# Antibody interface chemistry on the RNA-binding protein KhpA

The site on bacterial KhpA posed a problem of mixed chemistry. Basic and acidic side chains, which are comfortable in water, lay among nonpolar ones across helices, strands and loops. A binder had to cover the greasy parts without stranding a charge or a hydrogen-bonding group. Here an antibody Fv was edited against that surface, and each trial was compared with the template, meaning the best design up to that point. All structures and effects described were computed by a structure prediction model, and real binding may differ.

Target sequence: MKTALSYIISSLVDSPDKVSITEEGDGELITFKVTVGKDDMGKVIGKNGKVIRAIRNVLKIPAIKQNKKINIVLEESQS

Starting Fv: VH: QVQLVQSEAEVKKPGSSVKVSCKASGGTFSNYAFSWVRQAPGQGLEWMGGIDLKLPVKNYAQKFQGRVTITADKSTSTAYMELSSLRSEDTAVYYCARSLSEDDRYSTGNLAYWGQGTLVTVSS VL: DIQMTQSPSSLSASVGDRVTITCRASQSISSDLNWYQQKPGKAPKLLIYAASSLFSGVPSRFSGSGSGTDFTLTISSLQPEDFATYYCQQAEDVYPTFGQGTKVEIK

Modelled complex:
């Protein structure tokens, strides 16, 4: 799941070197903390949040197969 | 009925931090976005950052990067803004504001309901 | 950053006058523009969202128009309670920005 998320985010952004993904949580819930550069926030969120929601929907399939729930939190990278 | 009730005014010394709270009522807390906007005396409005609880997403104005932290506690329906390394120019009224009702756009920019404001005074 | 420039910075008008305030964006913001009213010592209030949509409870004498870069707030018949500062604000990107404000004074 983390590798797929990293691939998707890196393909959407202009500054893939500013992308960071950390995985937190235990048991059945996994939280991915995603950071991207300031100028890439809009690309990952998309109009009316449609891009970030689509990313979550794509990851739900492997999460269900692994009997996991996922949470994706998007934050701007701090320089 | 939507209400945002903010914490009381504070007096702070340079170099310290302040954490302002914003307790929300009306609607389901986790369906909304919350923004923080400040206003220095005699000055205009300045967006500091926000949290969209529905997406979720956090974002900050570049000016406040590294000094501001925005969080929320769903169990108390309360949003928080913490500003560190305070200086005299951080003296301002700090407002929280909540999104309209549904997320149609980047909802941290849709500031439909406002708290009463919290005066933070930074003086030596 | 999308810069928002309001005109005029201040104005004086009589009760009953038609008042027009303009706001210009440094780049196209489509119709993603909001207008706020702020009275001294009070929090701002949303008047208009999406350039022309009247927020709930706002008197019909307030109207907004425009798209792209040029926007207008109109008060069709100024009332004593309309003495305030008015702000435009873009919501096109994830970093909202405000105009510098327009102070409306009643003669």
């Amino acid at each position: 799941m983390k590798t797929a998320l990293s691939y998707i985010i890196s393909s959407l952004v202009d500054s893939p070197d500013k992308v960071s993904i950390t995985e937190e949580g235990d048991g059945e819930l996994i939280t991915f903390k995603v950071t991207v550069g300031k100028d890439d926030m809009g690309k990952v969120i998309g109009k009316n949040g449609k891009v970030i929601r689509a990313i979550r929907n794509v990851l739900k399939i492997p999460a269900i197969k692994q009997n996991k729930k996922i949470n994706i939190v998007l934050e701007e990278s701090q320089s | 009925q939507v209400q945002l009730v903010q914490s009381e005014a504070e007096v702070k010394k340079p170099g310290s931090s302040v954490k302002v709270s914003c307790k929300a009522s009306g609607g389901t807390f986790s369906n909304y976005a919350f923004s923080w906007v400040r206003q220095a005396p005699g000055q205009g409005l300045e967006w500091m950052g926000g949290i969209d609880l529905k997406l979720p997403v956090k974002n900050y104005a570049q000016k406040f990067q590294g000094r501001v932290t925005i969080t929320a506690d769903k169990s108390t329906s309360t949003a928080y803004m913490e500003l560190s390394s305070l200086r005299s120019e951080d003296t301002a009224v700090y407002y929280c504001a909540r999104s309209l009702s549904e997320d149609d756009r980047y909802s941290t920019g849709n500031l439909a309901y406002w708290g009463q404001g919290t005066l933070v005074t930074v003086s030596s | 950053d999308i810069q928002m420039t309001q005109s005029p910075s201040s104005l004086s008008a009589s009760v009953g006058d038609r008042v027009t305030i303009t706001c210009r964006a440094s780049q196209s913001i489509s119709s993603d523009l909001n207008w706020y009213q702020q009275k001294p010592g009070k929090a701002p209030k949303l008047l208009i969202y999406a350039a022309s949509s009247l927020f709930s409870g706002v008197p019909s004498r307030f109207s907004g128009s425009g798209s792209g870069t040029d926007f207008t707030l109109t008060i069709s018949s100024l009332q004593p309670e309309d003495f305030a500062t008015y702000y435009c604000q873009q919501a096109e990107d994830v970093y909202p920005t405000f105009g510098q404000g327009t102070k409306v004074e009643i003669k």

Residues were numbered sequentially along each chain, not by an antibody numbering scheme. The starting Fv, which was the first template, could not be placed on the target with confidence.

## CDR-L3 and the heavy-chain loops

Trial 1, light-chain Y95N, was predicted to bind worse. It replaced a large aromatic side chain in CDR-L3 with a short polar amide. Neither version had a reliable placement on KhpA, so the loss could not be traced to a contact.

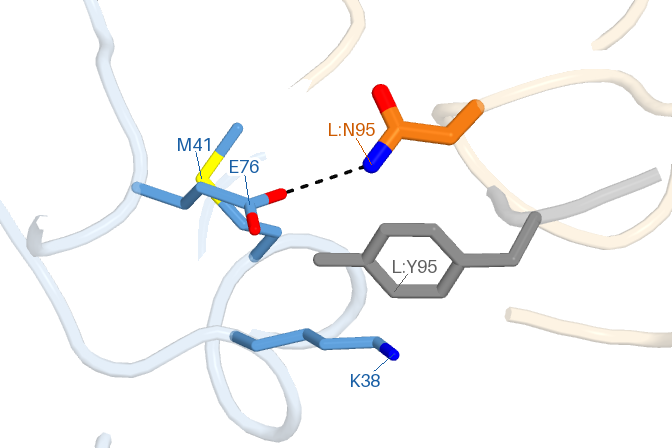
Light-chain Y95N with target Lys38, Met41 and Glu76, showing the old side chain in gray, the new one in orange and target residues in blue. Here and below, any dashes link polar atoms that lie close in one sampled model; the description keeps to bonds found in a majority of the models.

In trial 2, light-chain V94I+Y95L was expected to reduce affinity. Position 94 grew by a carbon, while position 95 stayed hydrophobic but gave up its ring and hydroxyl. The pose remained uncertain, and the effects of the two edits could not be separated.

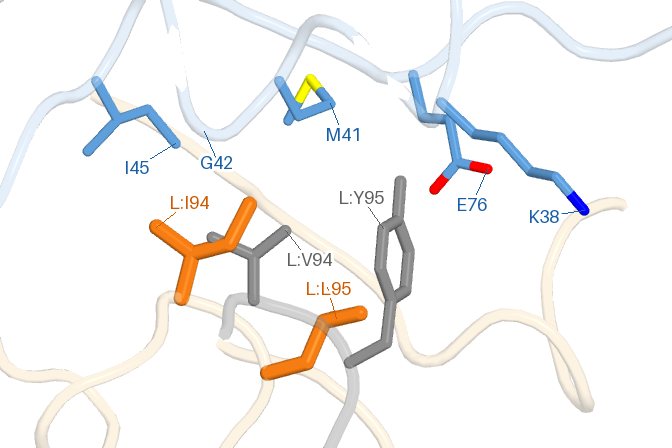
Light-chain V94I+Y95L with target Lys38, Met41, Gly42, Ile45 and Glu76.

Heavy-chain K58H, in trial 3, was predicted to bind worse than the template. A flexible, positively charged side chain in CDR-H2 became a shorter, mostly neutral ring. No dependable contacts were available to explain the result.

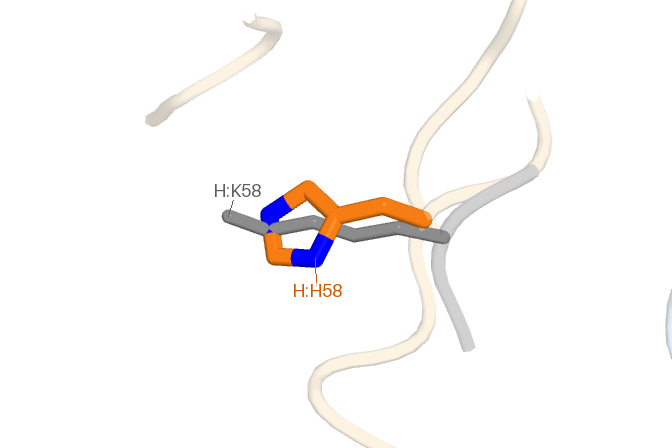
Heavy-chain K58H, with the old binder laid onto the new pose and no target residue near enough to draw.

Trial 4 made the heavy-chain edit D104E, which left predicted binding about the same. This CDR-H3 residue kept its negative charge and gained a methylene of reach. The Fv still had no settled orientation, and the template retained Asp104.

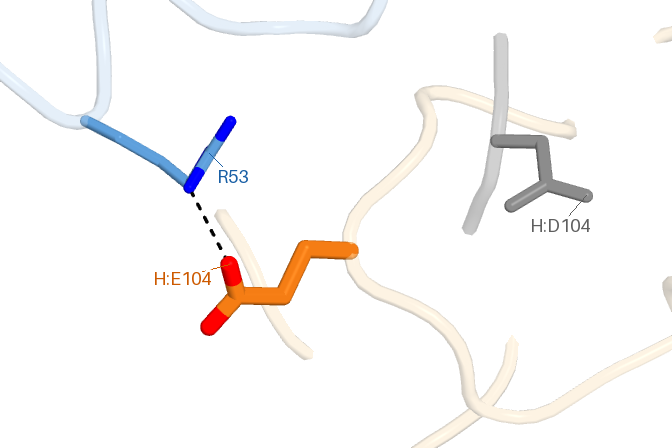
Heavy-chain D104E with target Arg53, the old binder laid onto the new pose.

With heavy-chain K58F in trial 5, affinity was expected to fall. Both rings tried here had now fared worse than lysine. That suggested a preference for its charge or flexibility, though there was no trustworthy pose to check the idea against.

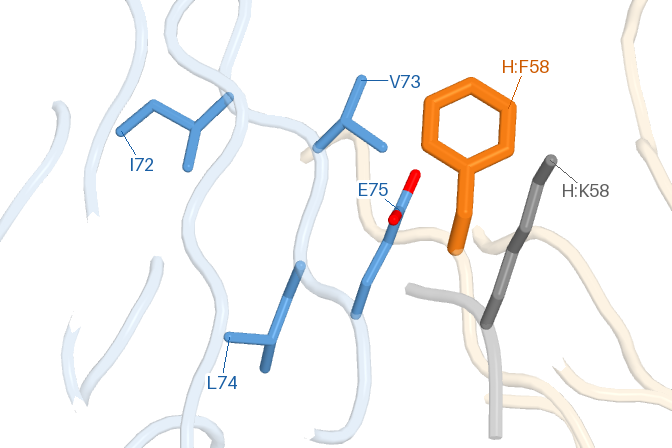
Heavy-chain K58F with target Ile72, Val73, Leu74 and Glu75.

Trial 6, heavy-chain Y106A, was predicted to bind worse. Cutting this CDR-H3 side chain back to a methyl removed a broad aromatic surface. The unresolved complex did not show whether that surface mattered to the target or to the loop's own shape.

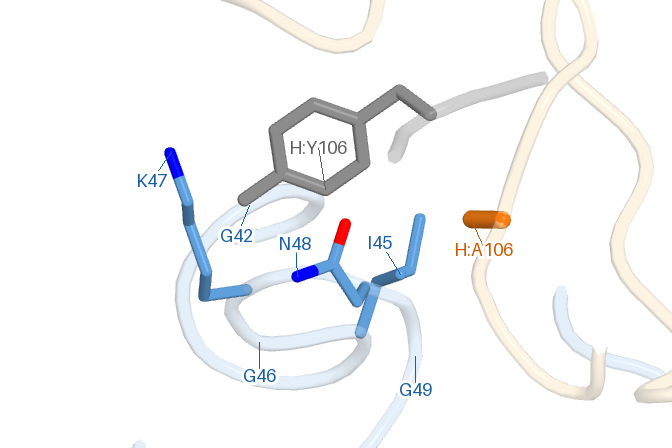
Heavy-chain Y106A with target Gly42, Ile45, Lys47, Asn48 and Gly49.

The light-chain edit Y95S in trial 7 was expected to reduce affinity. Serine offered a hydroxyl, as tyrosine did, but held it close to the backbone. Together with trial 1, this implied that a small polar group could not stand in for tyrosine, although the docking was again uncertain.

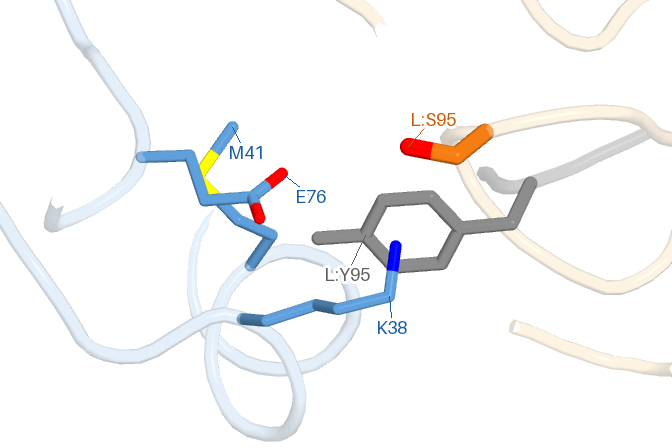
Light-chain Y95S with target Lys38, Met41 and Glu76.

Trial 8 combined heavy-chain K54R + light-chain Y95S, and the pair was predicted to bind worse. The CDR-H2 edit preserved a positive charge, and no credible pose emerged. Since Y95S had already been unfavorable alone, little could be learned about arginine at position 54.

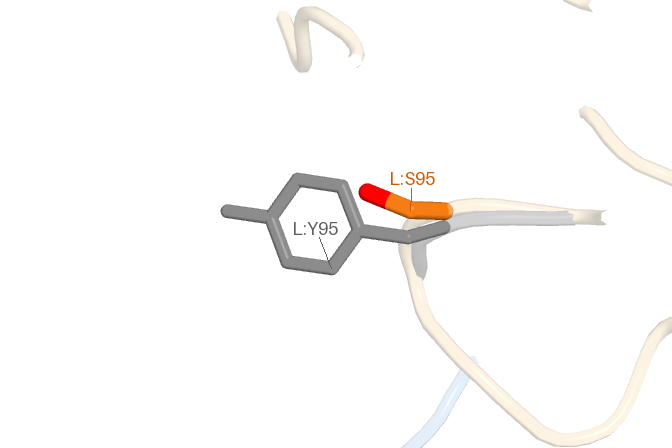
Light-chain Y95S, with the old binder laid onto the new pose and no target residue within drawing range.

For heavy-chain L55A, trial 9, the prediction was weaker binding. Alanine took most of the nonpolar bulk from this CDR-H2 position. Lost hydrophobic contact was a plausible cause, but neither model was firm enough to show it.

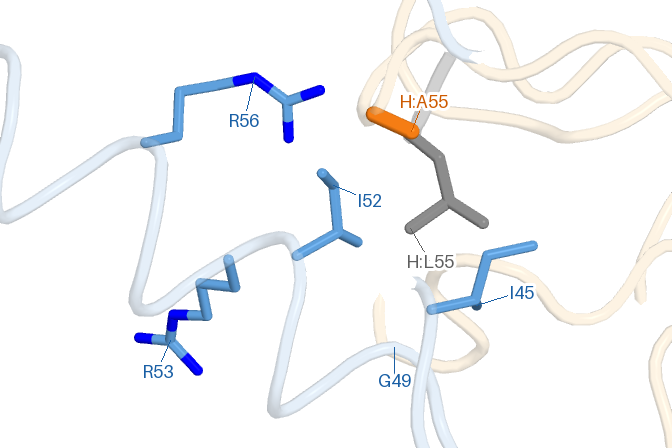
Heavy-chain L55A with target Ile45, Gly49, Ile52, Arg53 and Arg56.

In trial 10, heavy-chain L55D+V57I was expected to lower affinity. It put a carboxylate in place of leucine and enlarged a nearby valine, with the pose still undetermined. The result was consistent with a need for nonpolar bulk at position 55, but V57I could also have contributed. The starting Fv remained the template.

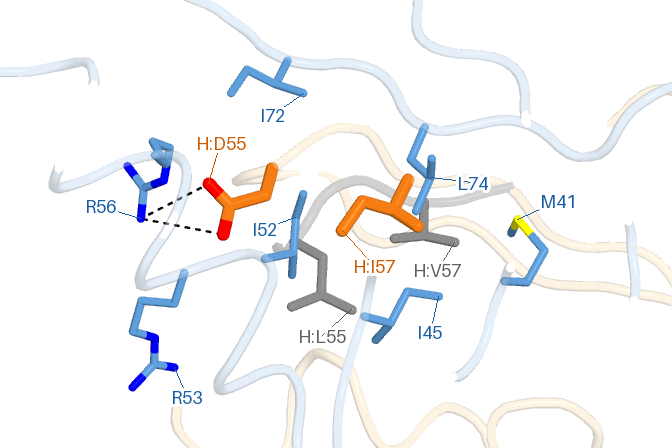
Heavy-chain L55D+V57I with target Met41, Ile45, Ile52, Arg53, Arg56, Ile72 and Leu74.

## CDR-H2 and CDR-L3

Trial 11, heavy-chain P56L, was predicted to bind better and became the template. Where the proline design had lacked a clear pose, Leu56 now rested against Asn71 and Val73 on a target strand and formed a backbone-to-backbone hydrogen bond with target Leu74. Proline has no amide hydrogen and restricts backbone geometry, so replacing it may have let CDR-H2 lie along the strand. Leucine's branched side chain also suited the nonpolar surface of Val73.

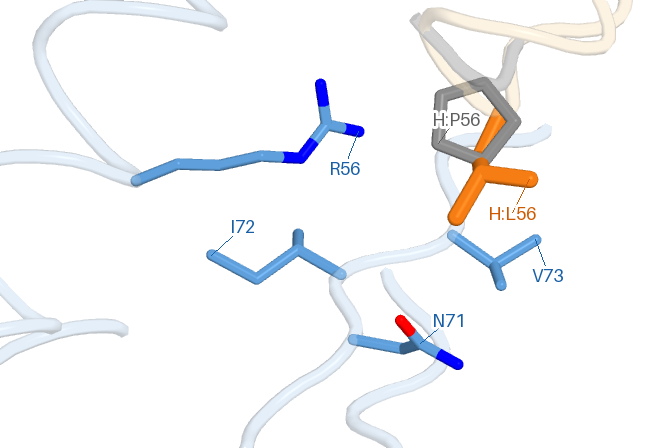
Heavy-chain P56L with target Arg56, Asn71, Ile72 and Val73.

Light-chain V94P+Y95S, in trial 12, was expected to reduce affinity. In the template, light-chain Val94 sat against Gly42 and Ile45 of a target helix. Light-chain Tyr95 leaned on target Lys38 and hydrogen-bonded to both that residue's backbone and target Glu76. With the edits, the confident pose disappeared.

These contacts offered a likely reason for the earlier results at position 95: asparagine and serine lacked tyrosine's reach and surface, while leucine could not make side-chain hydrogen bonds. Proline may also have distorted the loop, but V94P was not tested alone.

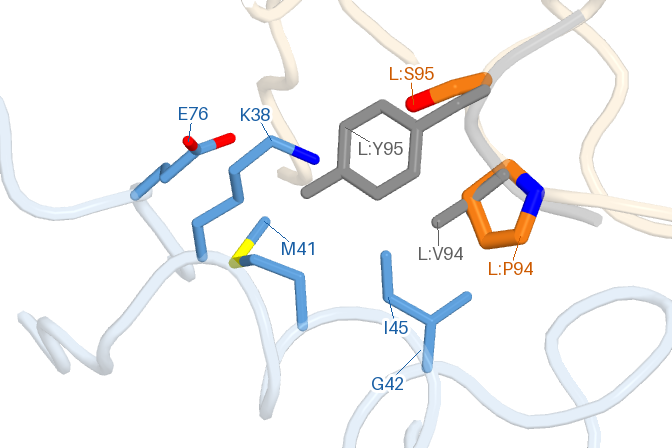
Light-chain V94P+Y95S laid onto the template's pose, with target Lys38, Met41, Gly42, Ile45 and Glu76.

## CDR-H3

In trial 13, heavy-chain R105K+Y106F was expected to enhance affinity, and both edits were carried forward. Lys105 lay against the target's loop residue Asn48, as arginine had. Tyr106 had made no consistent contact, whereas Phe106 met target Ile45 and formed a main-chain hydrogen bond with Asn48. Elsewhere, heavy-chain Tyr60 lost touch with target Gln78.

Without a hydroxyl to keep solvated, the ring may have settled more easily onto isoleucine, and alanine in trial 6 would have been too small to do so. The new contacts arose at position 106, but the gain could only be assigned to the pair.

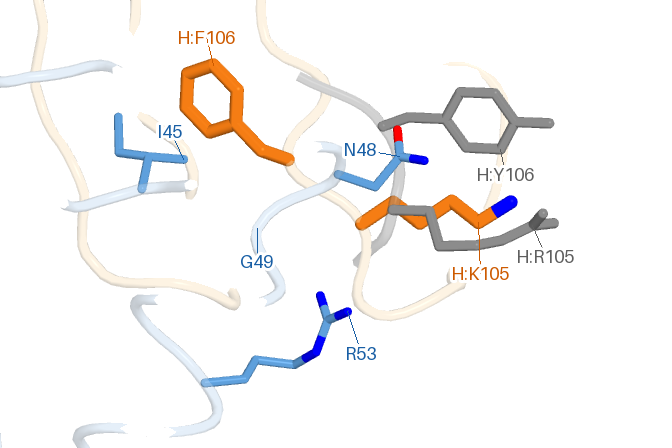
Heavy-chain R105K+Y106F with target Ile45, Asn48, Gly49 and Arg53, the old binder laid onto the new pose.

Trial 14 returned to heavy-chain D104E, which this time was predicted to bind better and joined the template. Like aspartate, Glu104 lay against target Arg53 and hydrogen-bonded to it through the binder's backbone, but the aspartate's salt bridge was absent from this model. Further away, heavy-chain Gln65 gained contact with target Gln78, and light-chain Val94 with target Met41.

The local contacts did not explain the improvement, which may have come from a small shift in how the Fv sat. The same edit had been neutral in trial 4, so its value appeared to depend on the edits adopted since.

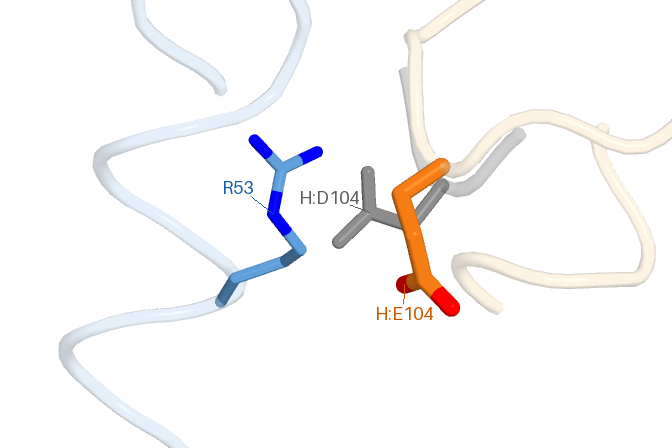
Heavy-chain D104E with target Arg53.

## CDR-H2, CDR-L1 and CDR-H3

Heavy-chain L56W, in trial 15, was predicted to bind worse. Tryptophan kept leucine's contacts with target Asn71 and Val73 and the backbone bond to target Leu74, but light-chain Val94 came away from target Met41. The bulky indole thus found no new partner and may have nudged the Fv out of position. Leucine, more accommodating than proline and smaller than tryptophan, stayed in the template.

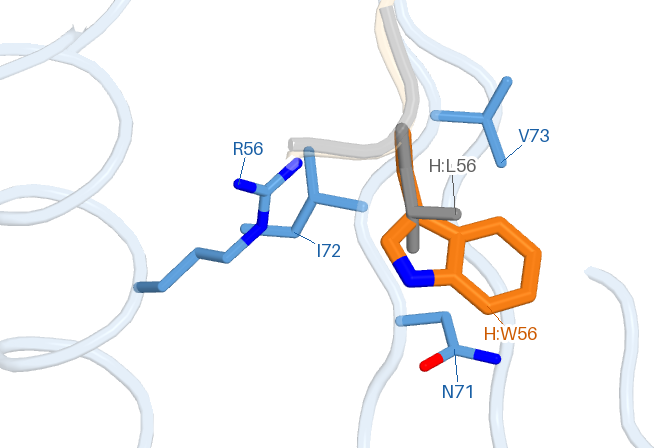
Heavy-chain L56W with target Arg56, Asn71, Ile72 and Val73.

Trial 16, light-chain S30D, made essentially no difference to predicted affinity. The CDR-L1 serine had no stable contact with KhpA, while aspartate formed a salt bridge with target Lys47. Heavy-chain Gln65 meanwhile lost contact with target Glu76. That loss may have offset the gain, or the new ion pair may barely have repaid the cost of displacing water. The edit was not kept.

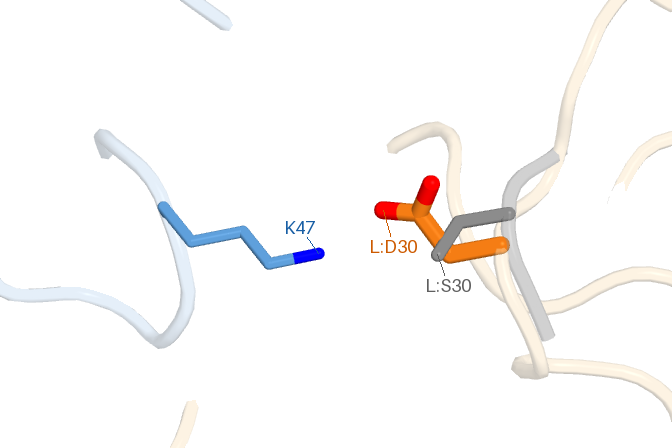
Light-chain S30D with target Lys47.

In trial 17, heavy-chain N59V+T108V was expected to enhance affinity and was adopted. Asn59 in CDR-H2 had only grazed target Met41 and Glu76, and valine grazed these as well as target Ile45. Position 108 in CDR-H3 had no lasting target contact as either threonine or valine. Heavy-chain Lys58 lost its salt bridge with target Glu75, and heavy-chain Gln65 its contact with target Gln78.

Valine may have suited the nonpolar surroundings of Met41 and Ile45 better than an amide, or the edits may have steadied their loops. Such faint contacts did not settle the cause, and neither edit was tried separately.

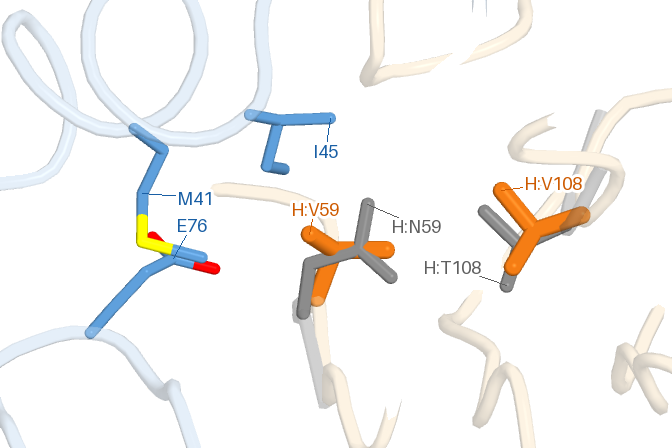
Heavy-chain N59V+T108V with target Met41, Ile45 and Glu76.

## The whole interface

The design from trial 17 was the best overall. It carried heavy-chain P56L+N59V+D104E+R105K+Y106F+T108V and the original light chain. It had a confidently modelled interface and was predicted to bind far better than the starting Fv.

Final Fv: VH: QVQLVQSEAEVKKPGSSVKVSCKASGGTFSNYAFSWVRQAPGQGLEWMGGIDLKLLVKVYAQKFQGRVTITADKSTSTAYMELSSLRSEDTAVYYCARSLSEDEKFSVGNLAYWGQGTLVTVSS VL: DIQMTQSPSSLSASVGDRVTITCRASQSISSDLNWYQQKPGKAPKLLIYAASSLFSGVPSRFSGSGSGTDFTLTISSLQPEDFATYYCQQAEDVYPTFGQGTKVEIK

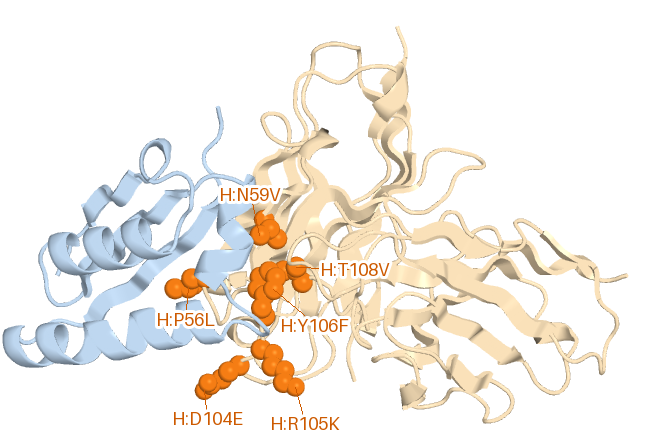
The final complex, with the target in pale blue, the binder in pale orange and side chains that differ from the start as orange spheres.

The predictions favored a CDR-H2 that lay along the target's strand, with heavy-chain Leu56 and Lys58 both bonding backbone to backbone with target Leu74. Position 56 did best with a medium-sized aliphatic side chain, and position 58 with lysine, which lay against target Glu75.

Nonpolar side chains were favored over the target's helices. Heavy-chain Leu55 covered target Ile52 and Arg53, while heavy-chain Val57, heavy-chain Phe106 and light-chain Val94 gathered around target Ile45. Phe106 also held target Asn48 through the backbone. Light-chain position 95 called for tyrosine, whose size and hydrogen bonding served target Lys38, Met41 and Glu76.

Acidic residues met the target's positive charges. In the final model, heavy-chain Glu104 did form a salt bridge with Arg53, light-chain Asp1 paired with Lys38, and light-chain Asp32 and Glu92 paired with Lys47. A further acid near Lys47 brought no predicted benefit.

The predictions argued against proline or tryptophan at heavy-chain position 56, histidine or phenylalanine at heavy-chain position 58, and trimming heavy-chain Leu55, the ring at heavy-chain position 106 or light-chain Tyr95.